The target was the zinc D-Ala-D-Ala carboxypeptidase from Eubacteriales.

Target sequence: MQTGAKGASVQKLQQQLAAAGFDPGPADGDFGPRTRRAVEQLQQCCGLKPDGVAGPQTLAALALLLPHQPQPGRRLGPHFAETEFACRCCGLVRVNPRLVHLLEQLREQLGGKPVVINSAYRCAAHNRAVGGARQSQHLPGNAADIAVTGAAPGEVAAAAEKIGFAGVGRYAGFTHVDVRAGGKARWVCT

Starting binder sequence: GPEGRMLAVIAEFRKKWKGAESDEEQGRLMEDALKQSAAIVKEDPSLAGPVRAFKTSMFREISA

Predicted complex (target, then binder):
Amino acid sequence: MQTGAKGASVQKLQQQLAAAGFDPGPADGDFGPRTRRAVEQLQQCCGLKPDGVAGPQTLAALALLLPHQPQPGRRLGPHFAETEFACRCCGLVRVNPRLVHLLEQLREQLGGKPVVINSAYRCAAHNRAVGGARQSQHLPGNAADIAVTGAAPGEVAAAAEKIGFAGVGRYAGFTHVDVRAGGKARWVCT
Amino acid sequence: GPEGRMLAVIAEFRKKWKGAESDEEQGRLMEDALKQSAAIVKEDPSLAGPVRAFKTSMFREISA
Repeated sequence: MQTGAKGASVQKLQQQLAAAGFDPGPADGDFGPRTRRAVEQLQQCCGLKPDGVAGPQTLAALALLLPHQPQPGRRLGPHFAETEFACRCCGLVRVNPRLVHLLEQLREQLGGKPVVINSAYRCAAHNRAVGGARQSQHLPGNAADIAVTGAAPGEVAAAAEKIGFAGVGRYAGFTHVDVRAGGKARWVCT
Repeated sequence: GPEGRMLAVIAEFRKKWKGAESDEEQGRLMEDALKQSAAIVKEDPSLAGPVRAFKTSMFREISA
């Protein structure tokens, strides 16, 4: 789907874009400039070419960013199963494929050591229950709190910064990584 | 005294934590609380236990 397309498939795309946090304008079934910009923004956030064309890769990324049931056995990368990113409260998942792509690079940077996902997607109820920030990157599926067996949280944080995670927070027992839009964030609390 | 200052650190942390907008803001609140707690324990080592309990409760809240 692209500029000039019309119909129910475009309206569904517009509804899905809005639900994922990208403003397509009215869900009127007309793929206009606002819908194109929303698709470009989604593509940038997910590490896709921002050509404004909702092709199969763009639609697959959008589907991952919407709350959904994880498929047992579905892998999001060679070393990461979809179920590892599910909310511990509701069992649903949202996951930005760029997060998984960078986690694979992080794993390789650290010598192929296993990366344990302590927390990834948090639904609104779970985020409140654990005292998470109001605009936490865990809410849209952009973040993971990780531990790497055989690497200290500071070593993990340094590697995460090198490979290009936008947000990196170092804690005593884990490292926070995220693919936030709008610039880099770095913090240490040990 | 140092005990009163430690209670103030805990109270301020909990108040500001509820208002935090981003993961980074929460991380900086923790960093500030840890720095202040460390300085207080250095001044009065008898507070090491209470500070350890505070640190444990703080990390439990962000461990999902």

All structures and outcomes described here were computational predictions, and none was confirmed by experiment.

The first mutant had leucine in place of Met30, in the binder's second helix, and the modelled interaction became much stronger. Both side chains rested against target Cys189. Elsewhere, binder Ser63 reached target Phe174, while binder Leu34 left target Cys189 and Thr190 and binder Glu21 lost a hydrogen bond to target Gln135. These shifts hardly explained so large a gain, though the less flexible leucine may have fitted better. This mutant became the running best.

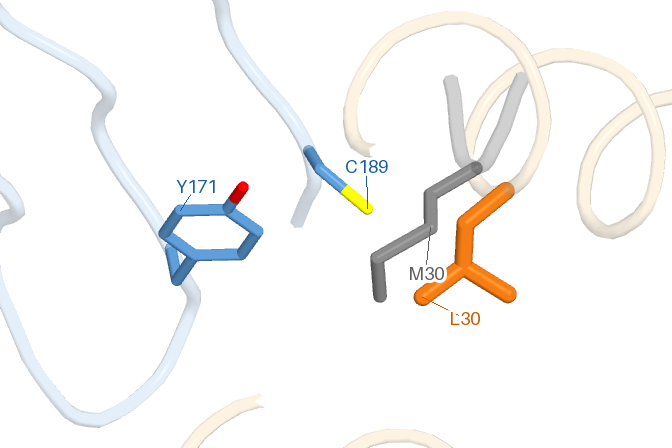
Leucine (orange) in place of binder Met30 (gray), with target Tyr171 and Cys189 in blue. Only one of the repeated predictions is pictured each time, with dashes for its possible hydrogen bonds; a bond that most other predictions lack is treated as absent in the text.

Lysine in place of Ile62, in the binder's third helix, was predicted to impair binding. Like isoleucine, it lay against target Tyr171 and Phe174, but it brought a positive charge near target Arg122. Repulsion was the likely cost, and isoleucine stayed.

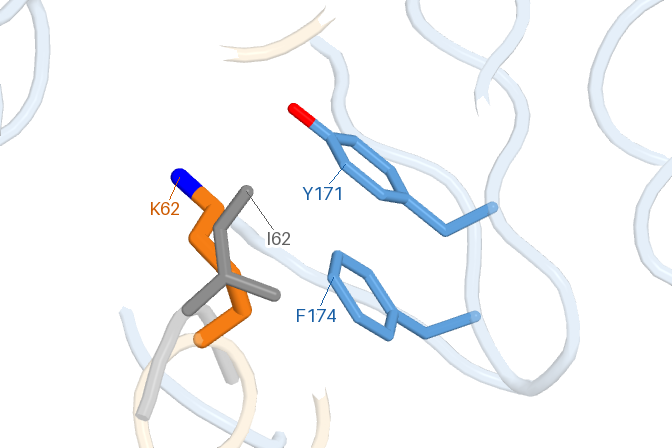
Lysine in place of binder Ile62, beside target Tyr171 and Phe174.

With methionine in place of Gly27, in the binder's second helix, computed binding fell sharply. Glycine had only grazed target Tyr171, Trp187, Val188 and Cys189, and the mutant could not be placed reliably on the target. The helix probably approached too closely here to leave room for a long side chain.

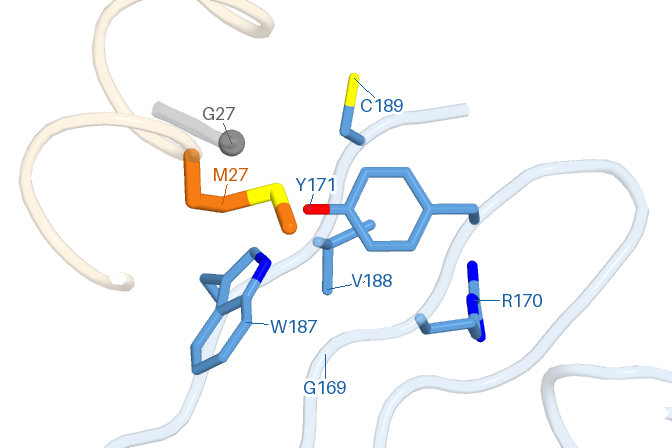
Methionine in place of binder Gly27, overlaid on the earlier pose near target Tyr171, Trp187, Val188 and Cys189.

Methionine in place of Phe59, in the binder's third helix, was predicted to improve binding and joined Leu30 in the running best. The ring had touched target Tyr171, Ala172, Cys189 and Thr190, whereas methionine kept only Tyr171 and Cys189. The backbone of binder Gly19 also gained a hydrogen bond to target Arg134. A pliable nonpolar chain perhaps suited this patch better than a rigid ring, despite covering less of it.

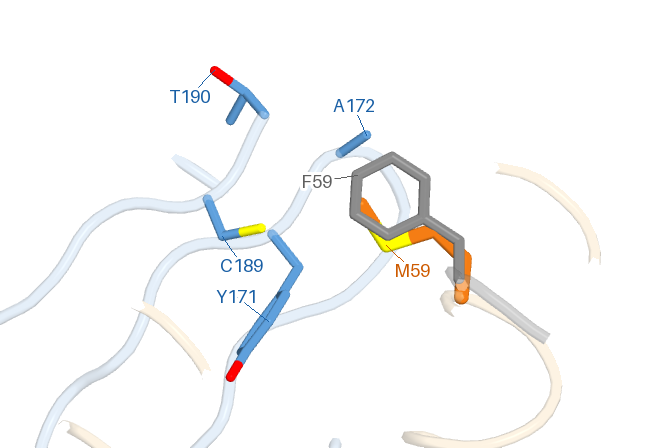
Methionine in place of binder Phe59, with target Tyr171, Ala172, Cys189 and Thr190.

Glutamate in place of binder Ile62 made the modelled interaction much weaker. It held on to target Tyr171 but lost Phe174, and binder Glu31, Lys55 and Met59 lost contacts with target Cys189, Thr190 and Tyr171, respectively. Since either charge had fared poorly, these aromatic rings appeared to prefer a hydrophobic partner.

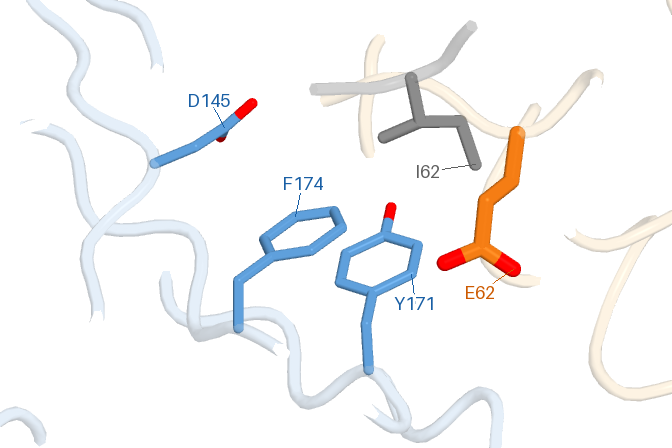
Glutamate in place of binder Ile62, with target Asp145, Tyr171 and Phe174.

Serine in place of Glu31, in the binder's second helix, was predicted to be tolerated, without benefit. It touched target Cys189 as glutamate had, suggesting that this contact needed neither length nor charge. Binder Gly19 lost its hydrogen bond to target Arg134 at no evident cost, and the running best stood.

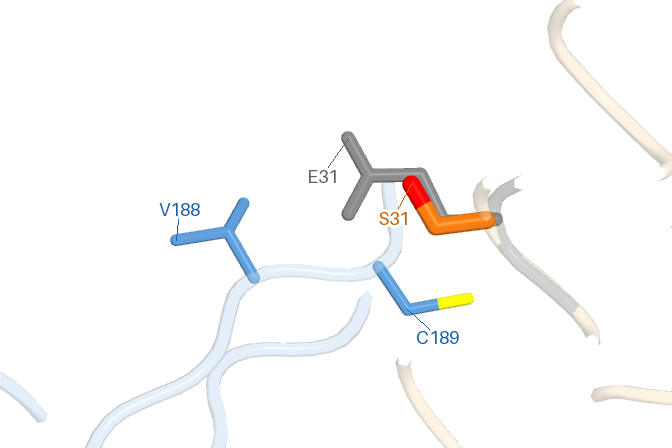
Serine in place of binder Glu31, near target Val188 and Cys189.

Computed binding hardly moved with glutamate in place of Gln26, also in the binder's second helix. Glutamine had hydrogen-bonded to the target backbone at Gly131 and Ala133 and leaned on Gly132 and Ala133. Glutamate kept only the Ala133 bond, so the rest seemed dispensable, although glutamine was retained.

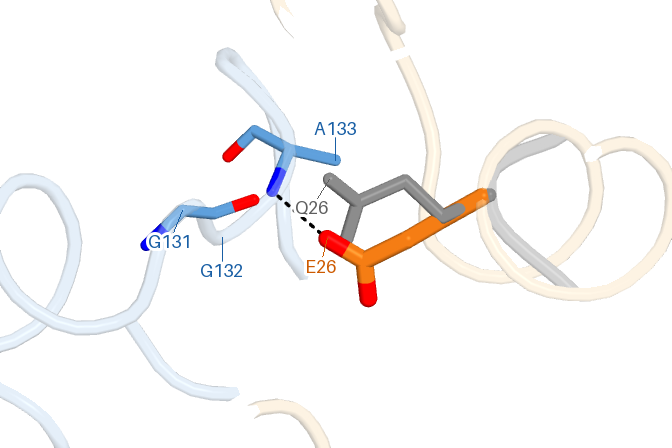
Glutamate in place of binder Gln26, alongside target Gly131, Gly132 and Ala133.

Arginine in place of Trp17, in the binder's first helix, was predicted to be advantageous. Tryptophan had hydrogen-bonded to the backbone of target Gly131. Arginine did likewise, settled against that glycine and also bonded to the backbone of target Val130, while binder Gln26 gave up contacts along target Gly131 to Ala133. A flexible hydrogen-bond donor may have adapted more readily to this stretch of backbone. Arg17 was carried forward with Leu30 and Met59.

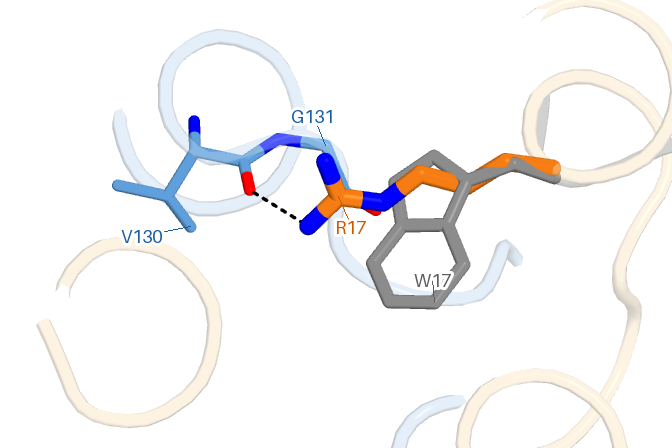
Arginine in place of binder Trp17, with target Val130 and Gly131.

Arginine in place of binder Met59 sent computed binding far down. It exchanged methionine's packing against target Tyr171 and Cys189 for contact with target Ala172 and a hydrogen bond to the backbone of Thr190. Binder Lys55, Glu61 and Ile62 also lost their respective links to target Thr190, Val130 and Arg122. The new polar contact apparently could not compensate for these losses.

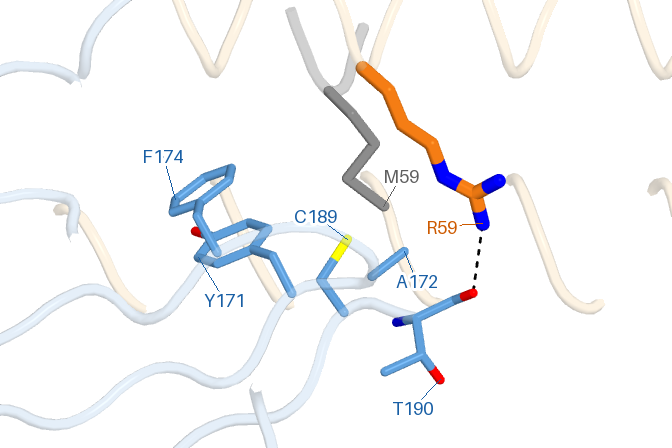
Arginine in place of binder Met59, among target Tyr171, Ala172, Phe174, Cys189 and Thr190.

At the binder's C-terminus, glutamine in place of Ala64 left the modelled interaction about as strong as before. Both residues hydrogen-bonded to target Ser119 and His126 through their own backbone, which probably made the side chain unimportant. The replacement was not kept.

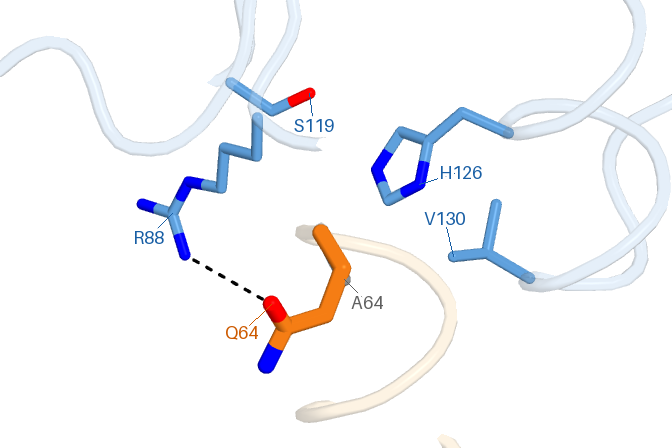
Glutamine in place of binder Ala64, with target Arg88, Ser119, His126 and Val130.

Glutamine in place of binder Arg17 was predicted to be neutral, and arginine remained. The packing and hydrogen bond at target Gly131 survived, the bond to target Val130 disappeared, and binder Gln26 regained its bond to Gly131. Reaching Val130 therefore seemed unnecessary.

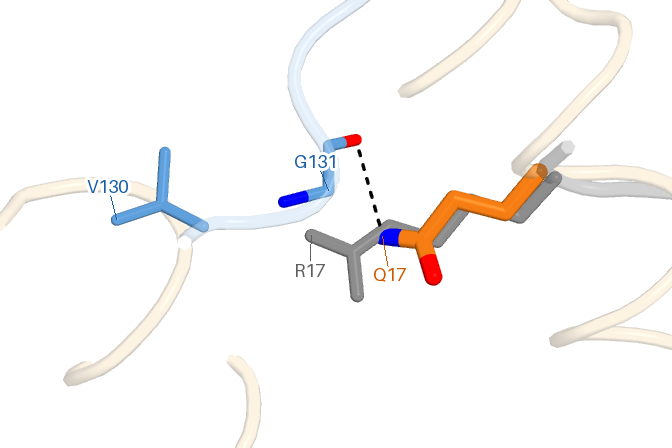
Glutamine in place of binder Arg17, beside target Val130 and Gly131.

Isoleucine in place of Ala20, in the loop after the binder's first helix, made no real difference to computed binding. The main-chain hydrogen bond with target Arg134 persisted, and new packing against target Ala133 seemed to add little. The running best kept alanine.

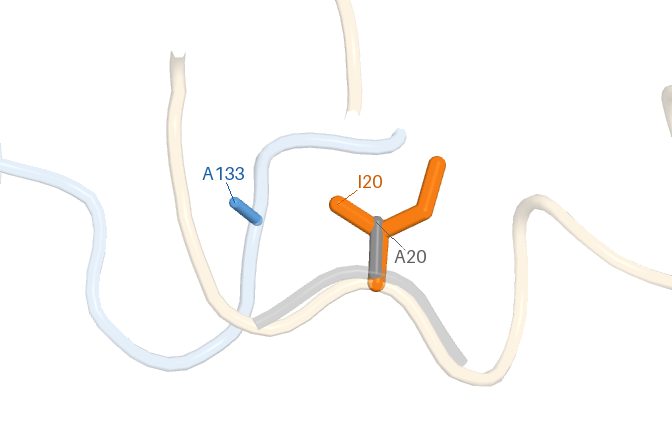
Isoleucine in place of binder Ala20, next to target Ala133.

Tyrosine in place of Asp23, in the binder's second helix, was predicted to be severely damaging. Aspartate had hydrogen-bonded to target Ser136 and the backbone of Gln137 while nestling against Ser136, His176 and Trp187, despite the like charge of target Asp178 nearby. The mutant gave no trustworthy bound arrangement, plausibly because the ring could neither fit this niche nor reproduce its hydrogen bonds.

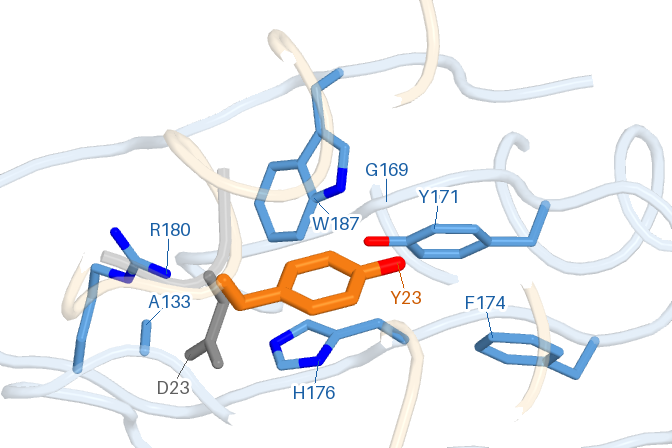
Tyrosine in place of binder Asp23, superimposed on the earlier pose near target Tyr171, Phe174, His176 and Trp187.

With tyrosine in place of Gly19, at the end of the binder's first helix, the modelled interaction held steady. Packing against target Arg134 replaced glycine's backbone hydrogen bond to that residue. It looked like an even trade, and the mutant was set aside.

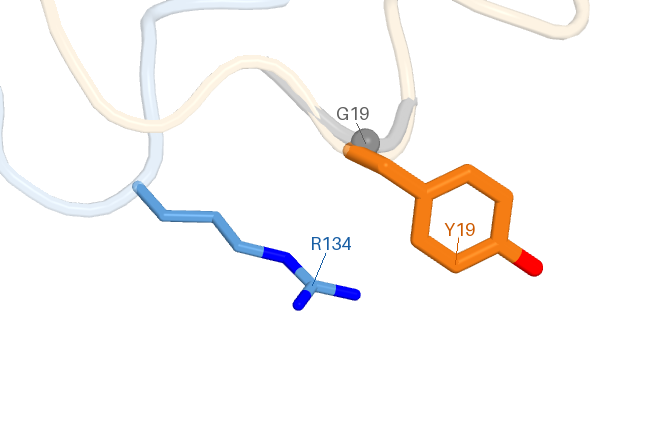
Tyrosine in place of binder Gly19, with target Arg134.

Lysine in place of binder Gly19 was predicted to be tolerated but brought no gain, so glycine stayed. Lysine lost the hydrogen bond and merely brushed target Arg134, suggesting that little depended on this position.

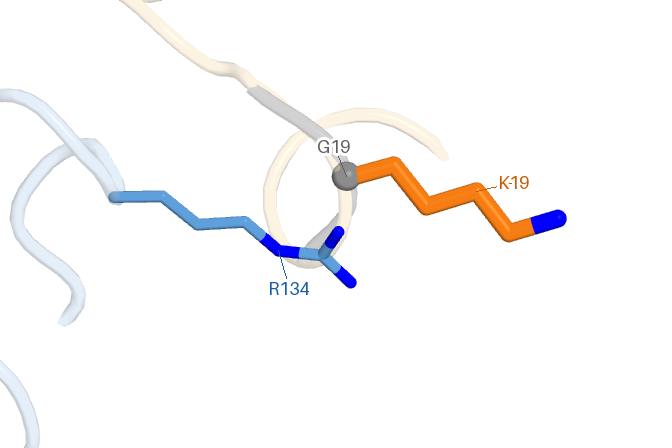
Lysine in place of binder Gly19, near target Arg134.

Phenylalanine in place of binder Glu31 left computed binding essentially level and was not adopted. In the running best, glutamate touched target Cys189 and hydrogen-bonded to the backbone of Thr190. The ring gave up that bond and spread across target Val188, Cys189 and Thr190. As with serine, the position appeared permissive.

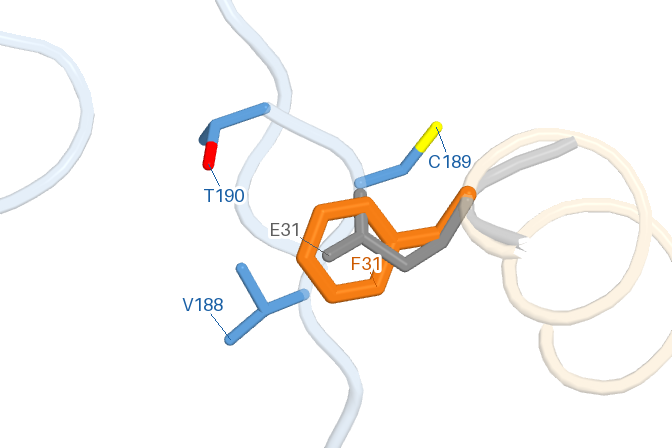
Phenylalanine in place of binder Glu31, alongside target Val188, Cys189 and Thr190.

Leucine in place of binder Asp23 made the modelled interaction far weaker. Aspartate had been bonded to target Ser136 and Gln137, whereas this mutant's position on the target was uncertain. Because leucine is much nearer aspartate in size than tyrosine is, the result pointed to lost polar contacts as well as shape.

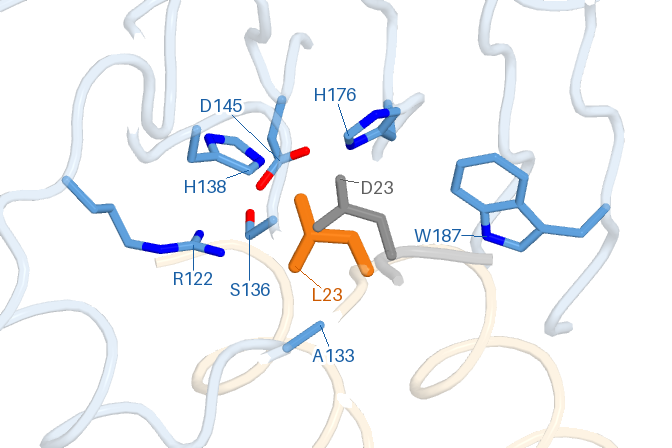
Leucine in place of binder Asp23, laid over the earlier pose near target Ser136, His138, His176 and Trp187.

Histidine in place of binder Arg17 was predicted to impair binding. It kept the packing and hydrogen bond at target Gly131 and lost the bond to Val130, while binder Gln26 bonded to Gly131 again. Glutamine had shown the same pattern without penalty, so the contacts did not explain the drop. With tryptophan also inferior to arginine, rigid rings may have suited this site less well than flexible chains.

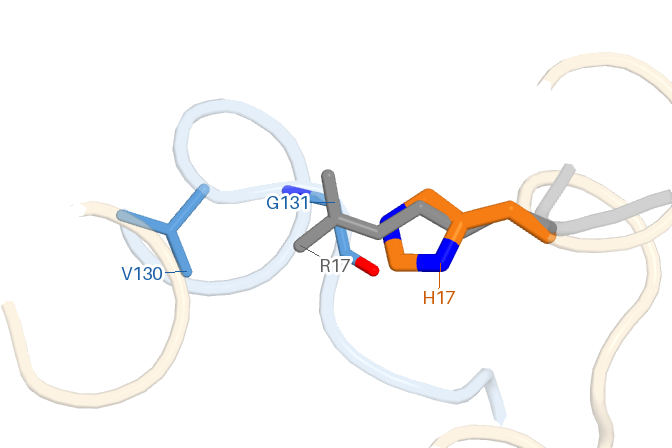
Histidine in place of binder Arg17, with target Val130 and Gly131.

The best design overall carried arginine in place of Trp17, leucine in place of Met30 and methionine in place of Phe59. Its predicted binding was far stronger than that of the starting binder, and its interface was modelled with confidence.

Final binder sequence: GPEGRMLAVIAEFRKKRKGAESDEEQGRLLEDALKQSAAIVKEDPSLAGPVRAFKTSMMREISA

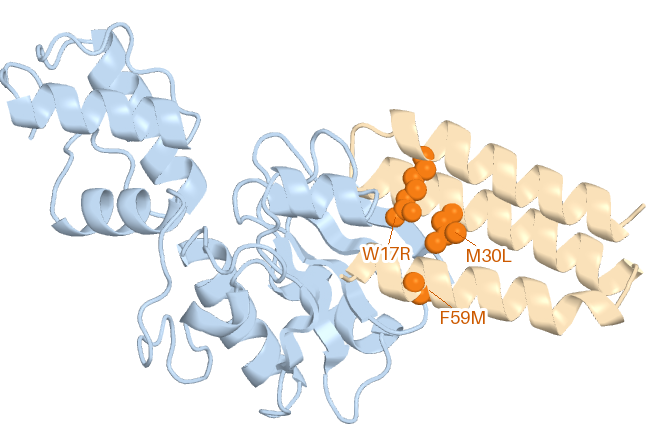
The final complex, with the target in pale blue, the binder in pale orange and binder Arg17, Leu30 and Met59 as orange spheres.

Taken together, the predictions favored a binder whose second helix presented aspartate at position 23 to target Ser136 and Gln137, glycine at 27 where the surfaces came close, and leucine at 30 against target Cys189. In the third helix they favored nonpolar side chains, with methionine at 59 against target Tyr171 and Cys189 and isoleucine at 62 against target Tyr171 and Phe174. At binder position 17 they preferred a flexible donor, arginine or glutamine, facing the backbone of target Gly131. Salt bridges from binder Glu21 and Glu24 to target Arg134 and Arg180, respectively, also featured in the modelled interface, though neither position was varied.

Binder positions 19, 20, 26, 31 and 64 accepted the replacements tried without gaining from them. The choices to avoid, according to the predictions, were a bulky or hydrophobic residue at 23, a long side chain at 27, either charge at 62, arginine at 59 and, less severely, an aromatic ring at 17 or 59.